# Side-chain choices for a minibinder against Lelliottia amnigena lysozyme

The target was a lysozyme from Lelliottia amnigena, or possibly one domain of it. Its site spanned helices and loops, mixing positively charged side chains with tyrosines, isoleucines and asparagines.

Target sequence: MTDTQANILFSKDIYEPVQAVRYNVKVKITQHEFDGLVMFASNVGVSAFKKSSVLKIINNESSGNVKAAWYRFRYSQGTISRGLINRRRAEMAVFFNGVYFKI

Starting 92-residue minibinder: NIAEEIKNNAKNLYEDFEKLKAKGNVSKKQEEDFMEMFLDVMKDDRKRLKDAIKEYGPDSEEGKILKKMLELYDLFLSGKLSLKEFIKKLFQ

Predicted starting complex, target first:
């Protein structure tokens, strides 16, 4: 695990997000896919993750554009948040490509 | 069906952003952030179109519809259509 990977995973208390991903993802996923989902669940909250279209699409329980589902979490105070869009991009870079950015 | 899902995905994102602009709550920087996000989503839908064309077959009724849509996505992603023109043509 690189220093960048460790910083992403340990910037918050990740016990609850890790458990949420372990118990709610019903398909085989790689380590970097797991890491990306933990980052997402940690940032948007475990409850939001469990209800998300992101999870449903990954589990093959719903169809749709998974990036669009991920980007639904882009609003703060009634408008688009650059910070949230950047977080979604970092999570998706990890999930889809195994590319870890500093946050 | 997948054609309608993909078209509606683009329309819904566009309309959501237009509603924000109408409220006057959108800076130039936020417009750029939206466009970057929109392009990222459209690239994923372009891939989904290509996969669906393979699945249905390029000569099927579904495949022919999807190929016409793919042409519009290619024009948009290459910069040859504005966002508004892209949405308009997608629903013609």
């Amino acid at each position: 695990m690189t220093d960048t990977q460790a910083n992403i995973l340990f910037s918050k208390d990740i016990y609850e997000p890790v458990q949420a991903v372990r118990y709610n993802v019903k398909v085989k996923i790689t380590q970097h896919e797991f890491d990306g989902l933990v980052m997402f669940a940690s940032n948007v909250g475990v409850s939001a993750f469990k209800k998300s279209s992101v999870l449903k699409i990954i589990n093959n329980e719903s169809s749709g554009n998974v990036k669009a589902a991920w980007y639904r979490f882009r609003y703060s105070q009634g408008t688009i948040s650059r910070g949230l869009i950047n977080r979604r991009r970092a999570e998706m870079a990890v999930f889809f490509n195994g590319v870890y950015f500093k946050i | 069906n997948i054609a309608e899902e993909i078209k509606n995905n683009a329309k819904n994102l566009y309309e959501d952003f237009e509603k924000l602009k109408a409220k006057g709550n959108v800076s130039k920087k936020q417009e750029e952030d939206f466009m970057e996000m929109f392009l990222d989503v459209m690239k994923d839908d372009r891939k989904r179109l290509k996969d669906a064309i393979k699945e249905y077959g390029p000569d099927s009724e579904e495949g022919k519809i999807l190929k016409k849509m793919l042409e519009l996505y290619d024009l948009f992603l290459s910069g040859k259509l504005s966002l508004k023109e892209f949405i308009k043509k997608l629903f013609q």

Structures and binding outcomes alike were computed, and none was measured. Each mutant was made from and compared with the current lead, the best design up to that point. The residues discussed below are the binder's up to position 48 and the target's from 64 onward.

## The helical face over Tyr71, Ile80 and the arginines

The predicted effect of serine in place of Asp16, tyrosine in place of Phe17 and lysine in place of Glu36 was a large reduction in binding. On helix 1, Asp16 had paired with target Arg74 and Phe17 had rested against Ile80, while Glu36 on helix 2 had paired with Arg89. The mutant could not be placed reliably. Removing acids opposite arginines was a plausible cause, though no single mutation could be blamed.

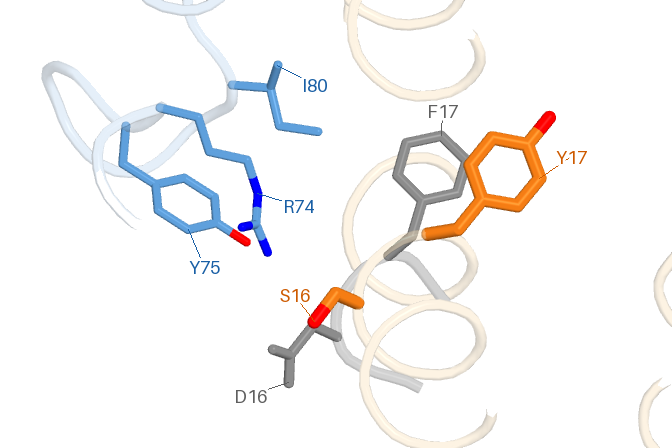
Serine in place of Asp16 and tyrosine in place of Phe17 on the earlier pose, with old side chains gray, new ones orange and target Arg74, Tyr75 and Ile80 blue. Here and below, any dashes link polar atoms that lie close in one sampled model; a bond that most other predictions lack is treated as absent in the text.

With valine in place of Met37 on helix 2, modelled engagement was enhanced, and this mutant became the current lead. Methionine had lain against target Tyr71 and Arg74, whereas valine met Tyr71 and Ile85. Binder Glu36 also gained a salt bridge to Arg82 as Asp16 lost its own to Arg74. The compact side chain may have suited those hydrophobic neighbours in this background.

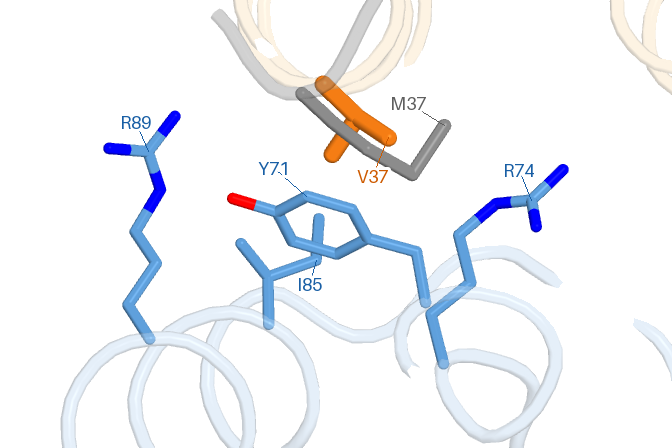
Valine in place of Met37, with target Tyr71, Arg74, Ile85 and Arg89.

Glutamate in place of Asp33, on helix 2, lowered predicted binding. The longer acid kept the salt bridge to target Arg82 and added packing against Arg82 and Ile85, so the contacts did not explain the loss.

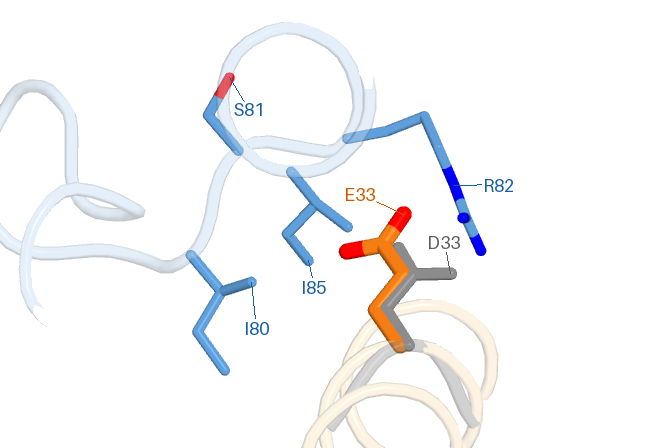
Glutamate in place of Asp33, near target Arg82 and Ile85.

The computed effect of glutamate in place of Asp33, methionine in place of Val37 and leucine in place of Asp44 was an improvement in binding, and all three were carried forward. Position 33 switched its salt bridge from target Arg82 to Arg89, and Met37 reached Arg89 as well as Tyr71 and Ile85. Further along helix 2, Leu44 traded a hydrogen bond to Asn65 for packing against Asn65 and Lys67. The credit belonged to the combination, which notably included a mutation that had scored worse alone.

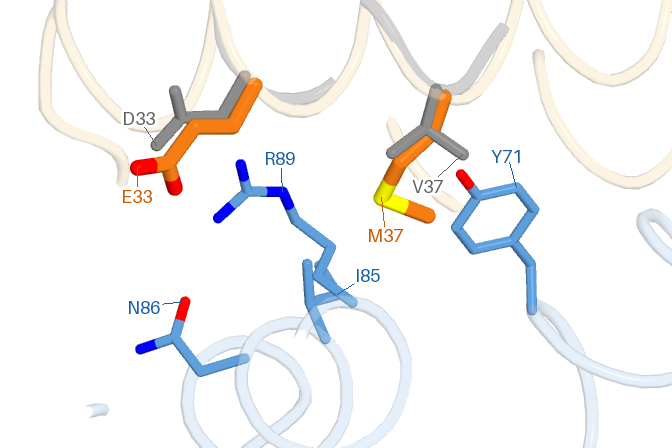
Methionine in place of Val37 and glutamate in place of Asp33, overlaid on the new pose with target Tyr71, Ile85 and Arg89.

## Around Asn65 and Lys67, and the binder's connecting loop

With glutamine in place of Asp45 on helix 2, predicted engagement was severely impaired. Aspartate had nestled against target Asn65 and hydrogen-bonded to it, and no dependable complex emerged for the mutant. Glutamine can also form hydrogen bonds, so its extra length or missing charge probably mattered.

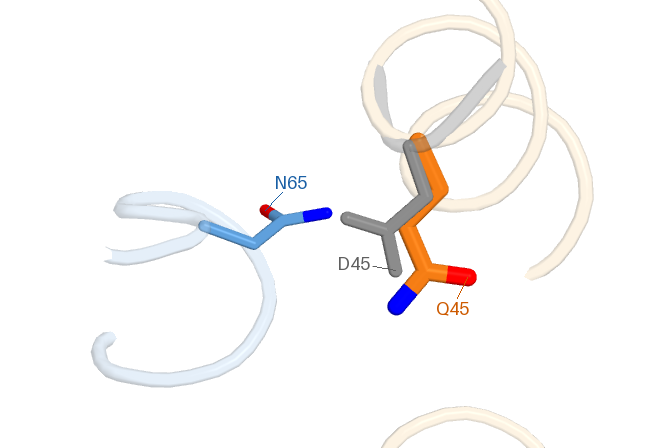
Glutamine in place of Asp45, on the earlier pose beside target Asn65.

Glutamate in place of Val26, in the loop between helices 1 and 2, raised predicted binding and joined the current lead. Valine had made no lasting contact, but glutamate formed a salt bridge with target Arg82, plausibly putting an idle position to work. Elsewhere, binder Asp16 and Lys19 gained hydrogen bonds to Tyr71 and Tyr75 respectively, while Asp40 lost its bridge to Lys67.

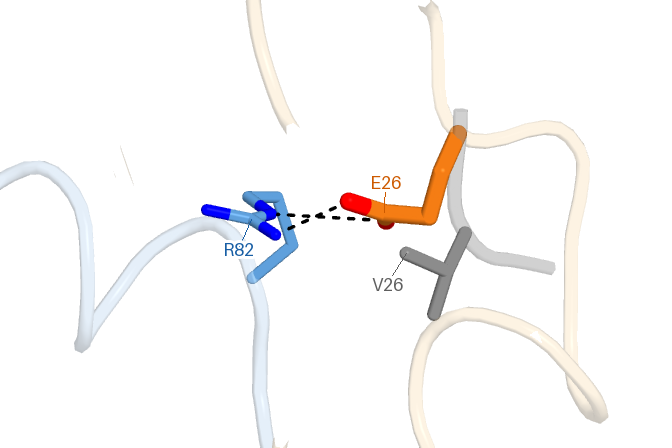
Glutamate in place of Val26, with target Arg82.

The modelled effect of tyrosine in place of Asp40, on helix 2, was a steep drop in binding. Aspartate had only grazed target Lys67 in the current lead, yet the mutant had no trustworthy placement. The ring may have been too bulky, or the acid may have mattered even without a close pairing.

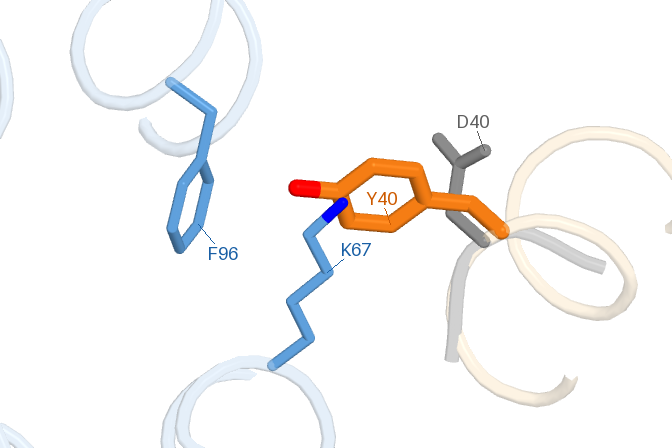
Tyrosine in place of Asp40, on the earlier pose with target Lys67 and Phe96.

When the binder took on aspartate in place of Glu33, aspartate in place of Leu44 and glutamate in place of Asp45, its expected engagement was greatly impaired. Position 33 kept its salt bridge to target Arg89 but lost the packing, and position 44 left Asn65 while staying against Lys67. Glu45 retained the contacts with Asn65, and binder Asp16 came away from Tyr71. Thinner packing may have contributed, but the mutations' effects could not be separated.

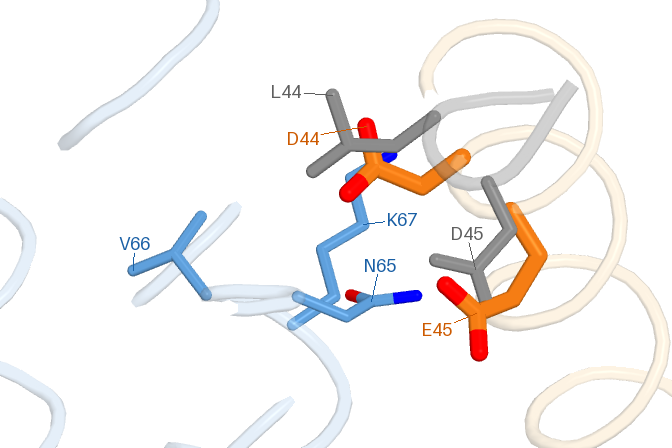
Aspartate in place of Leu44 and glutamate in place of Asp45, with target Asn65, Val66 and Lys67.

Serine in place of Asp45 sharply lowered predicted binding. Where aspartate had hydrogen-bonded to target Asn65, serine left the binder without a convincing position. Since shorter and longer neutral side chains had both fared badly, this spot seemed to need aspartate's charge, its reach or both.

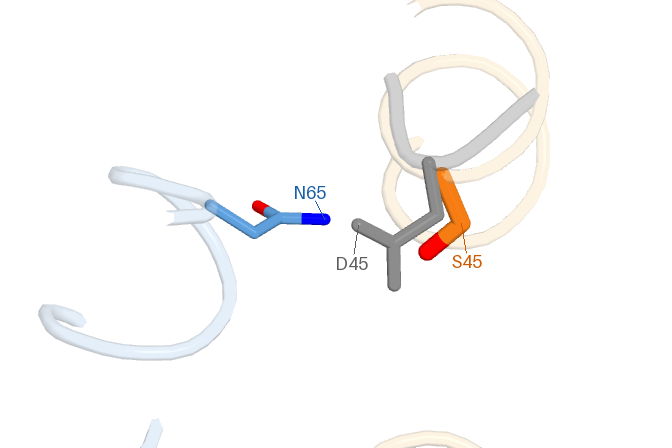
Serine in place of Asp45, on the earlier pose beside target Asn65.

The computed effect of leucine in place of Lys23, tryptophan in place of Glu33 and tyrosine in place of Asp40 was a large reduction in binding. Lys23 on helix 1 had hydrogen-bonded to the backbone of target Ile80, Glu33 had paired with Arg89, and Asp40 had brushed Lys67. No reliable complex was obtained. Tyr40 alone had already been very costly, so this mutant said little about the other two mutations.

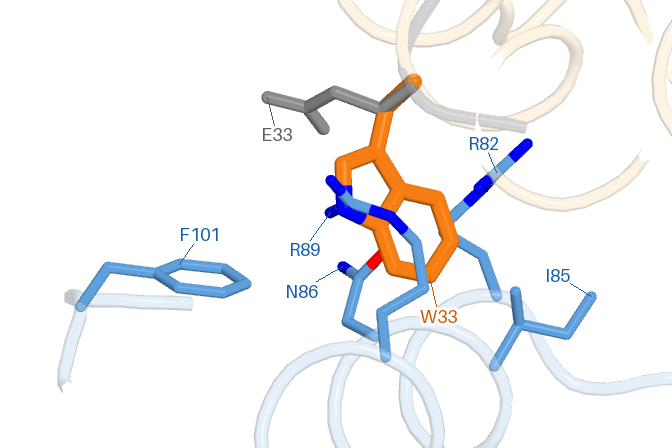
Tryptophan in place of Glu33, on the earlier pose near target Arg82, Ile85 and Arg89.

With aspartate in place of Leu44 as the only mutation, modelled engagement was impaired. Leucine had covered target Asn65 and Lys67, whereas aspartate touched just Lys67, although it added a salt bridge there. This isolated a benefit of leucine and suggested that a nonpolar side chain suited the spot. Charged groups must shed water to pair up, so a new salt bridge need not be a net gain.

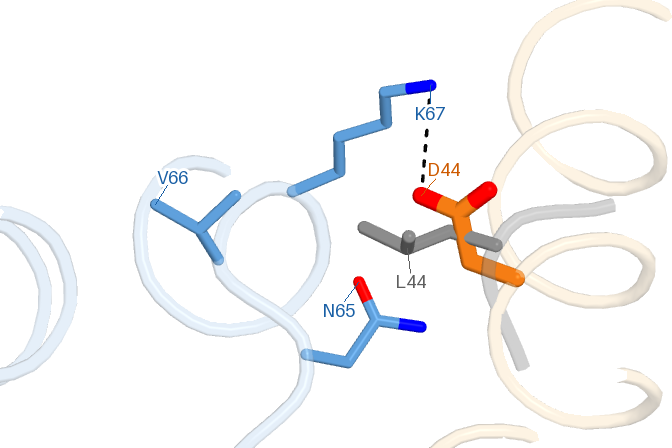
Aspartate in place of Leu44, with target Asn65, Val66 and Lys67.

## Helix 1 and the ends of helix 2

Glutamate in place of Leu20, on helix 1, raised predicted binding and was kept in the current lead. Leucine had contacted target Ile80 and Ile85, while glutamate retained only Ile80 and made no salt bridge. Elsewhere, binder Glu5 gained a hydrogen bond to the Asn65 backbone, Glu33 paired with Arg82, and Asp16 settled against Tyr75 while losing its hydrogen bond to Tyr71. The benefit may have come from this rearrangement or from extra negative charge near a basic site.

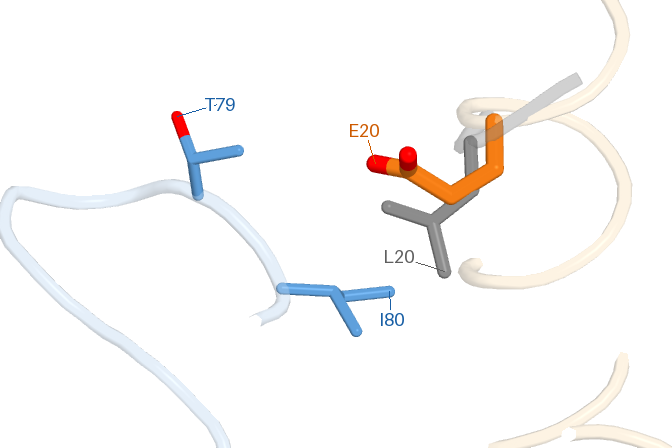
Glutamate in place of Leu20, overlaid on the new pose with target Thr79 and Ile80.

The predicted effect of lysine in place of Arg48, late in helix 2, was a large loss of binding. Arginine had lain across target Gly64 and Asn65. Lysine instead hydrogen-bonded to the Gly64 backbone, and binder Glu5 lost its bond to Asn65. As the charge was unchanged, arginine's broad, flat guanidinium group was probably what counted.

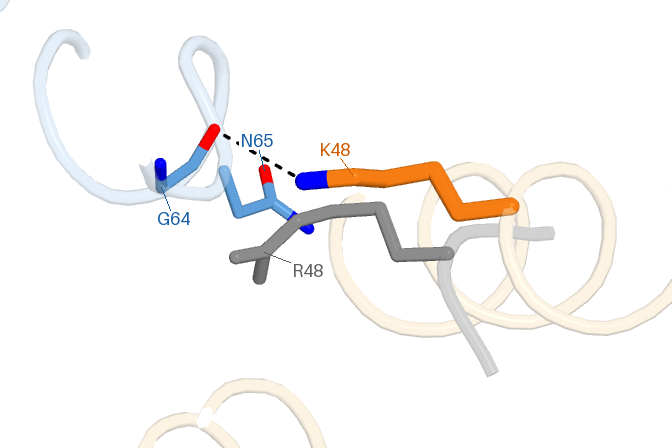
Lysine in place of Arg48, with target Gly64 and Asn65.

With aspartate in place of Gln30, early in helix 2, computed engagement was impaired. Packing against target Arg82 gave way to a salt bridge, while binder Glu33 moved its own bridge from Arg82 to Arg89. The new acid may simply have competed for an arginine that already had a partner.

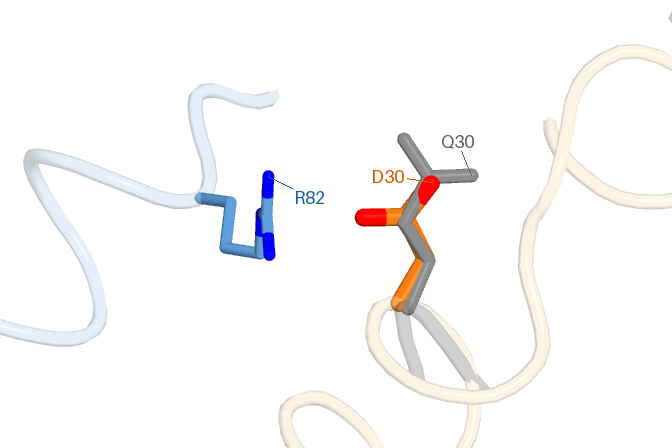
Aspartate in place of Gln30, with target Arg82.

Tyrosine in place of Leu13, on helix 1, greatly lowered modelled binding. Leucine had only skimmed target Arg74. Tyrosine reached Ala68, and although some other contacts appeared, binder Asp16 lost its hold on Tyr75 and Ile80. The larger ring may have shifted how helix 1 sat.

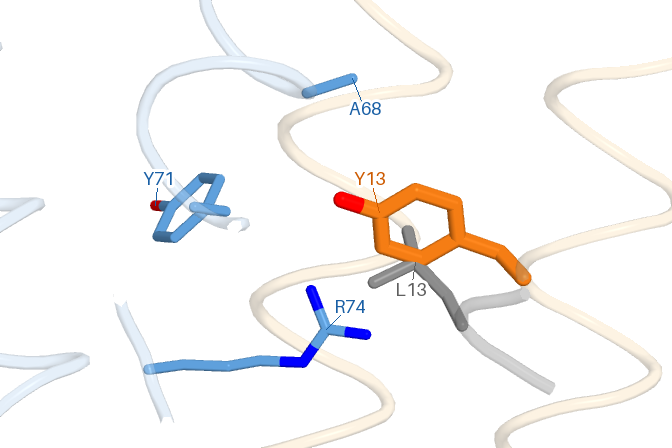
Tyrosine in place of Leu13, with target Ala68, Tyr71 and Arg74.

## Across the two helices, from Arg89 to Asn65

The expected effect of aspartate in place of Lys23, threonine in place of Lys29 and aspartate in place of Glu36 was a reduction in binding. Position 23 lost a faint contact with target Thr79, and Thr29 removed a positive charge from beside Arg82. The shorter Asp36 no longer made the salt bridge to Arg89. That loss may have outweighed any relief from repulsion, though none of these mutations was tested alone.

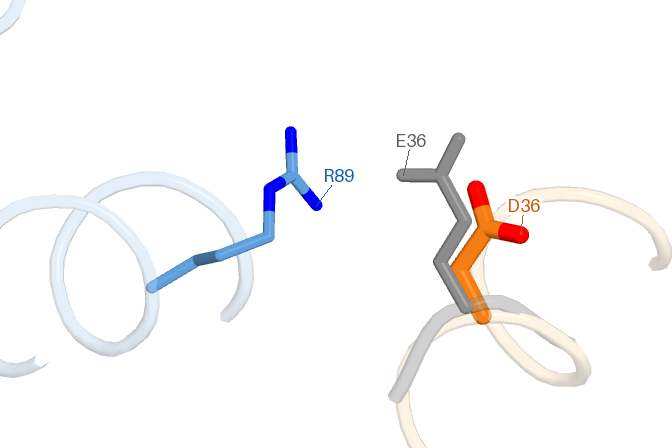
Aspartate in place of Glu36, with target Arg89.

With proline in place of Leu44, predicted engagement was roughly preserved, and the current lead kept leucine. Proline stayed against target Lys67 but not Asn65. Binder Asn12 gained a hydrogen bond to Arg74, while Glu5 lost its bond to Asn65 and Asp40 its bridge to Lys67. Proline often strains a helix, but its tolerance here fitted a preference for nonpolar side chains.

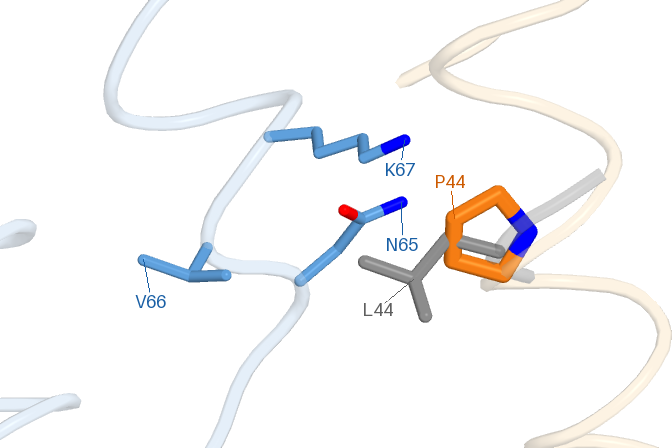
Proline in place of Leu44, with target Asn65, Val66 and Lys67.

Histidine in place of Asp40 sharply lowered computed binding. In the current lead, aspartate lay against target Lys67 and Tyr71, with a salt bridge to the first and a hydrogen bond to the second. The mutant could not be positioned with confidence. Like tyrosine, histidine put a ring where a small acid had been, suggesting that size, charge or both mattered.

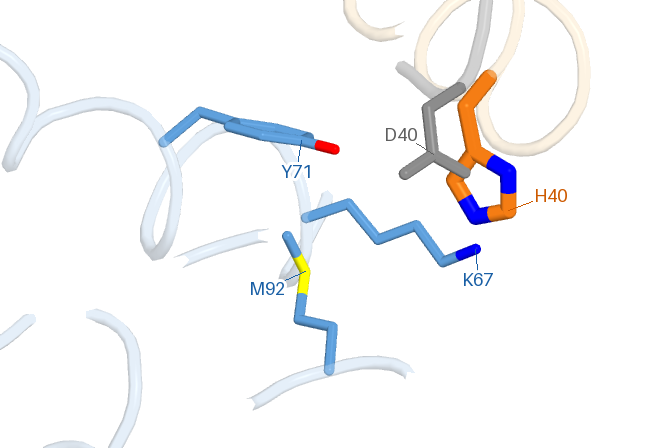
Histidine in place of Asp40, on the earlier pose with target Lys67, Tyr71 and Met92.

The predicted effect of arginine in place of Leu13 was a large reduction in binding. Leucine's light contact with target Arg74 explained little, and the mutant gave no credible arrangement to inspect. Charge repulsion was possible, but neutral tyrosine had also fared badly, so limited room was the simpler shared explanation.

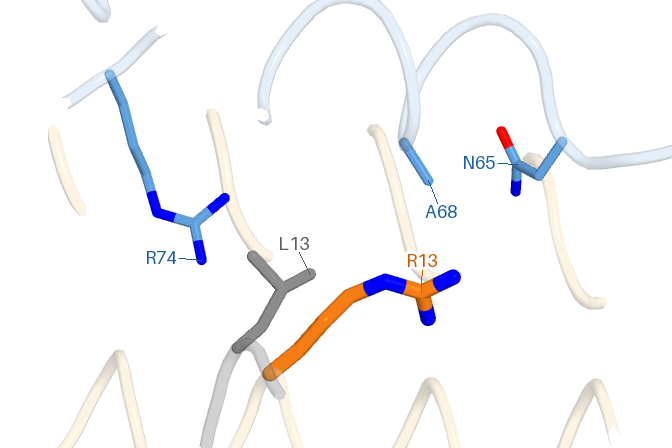
Arginine in place of Leu13, on the earlier pose with target Asn65, Ala68 and Arg74.

## The whole interface

The best design overall was: NIAEEIKNNAKNLYEDFEKEKAKGNESKKQEEEFMEMFLDVMKLDRKRLKDAIKEYGPDSEEGKILKKMLELYDLFLSGKLSLKEFIKKLFQ

It carried glutamate in place of each of Leu20, Val26 and Asp33, plus leucine in place of Asp44, with position 37 back at methionine. Its interface was confidently modelled, and its predicted binding was far better than the starting design's.

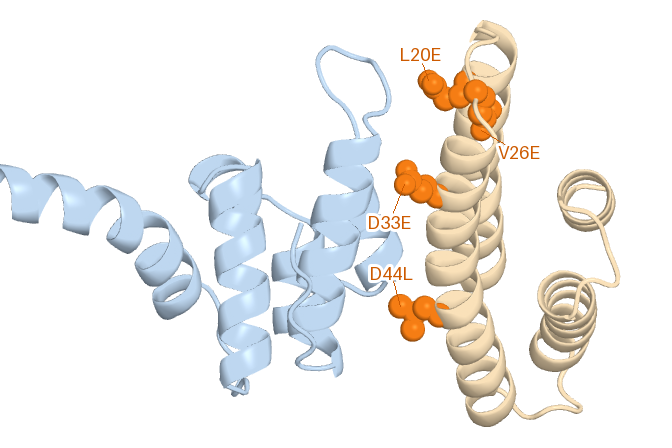
The final complex, with the target pale blue, the binder pale orange and side chains that differ from the start as orange spheres.

The predictions favored acids facing the target's basic residues: binder Asp16 at Arg74, Glu33 at Arg82, Glu36 at Arg89 and Asp40 at Lys67. These surrounded a hydrophobic centre, where binder Met37 and Val41 covered target Tyr71 and its neighbours. Valine had also served at 37 in the starting background. Glutamates at 20 and 26 each helped, although Glu26 was not among the final contacts, whereas Glu33 succeeded only as part of a combination.

Around target Gly64, Asn65 and Lys67, the predictions favored a nonpolar residue at binder position 44, aspartate at 45 and arginine at 48. They argued against rings at 40, glutamine or serine at 45, lysine at 48 and larger side chains at 13. They also argued against adding acids indiscriminately, since aspartate at 30 or 44 made a salt bridge yet lowered predicted binding.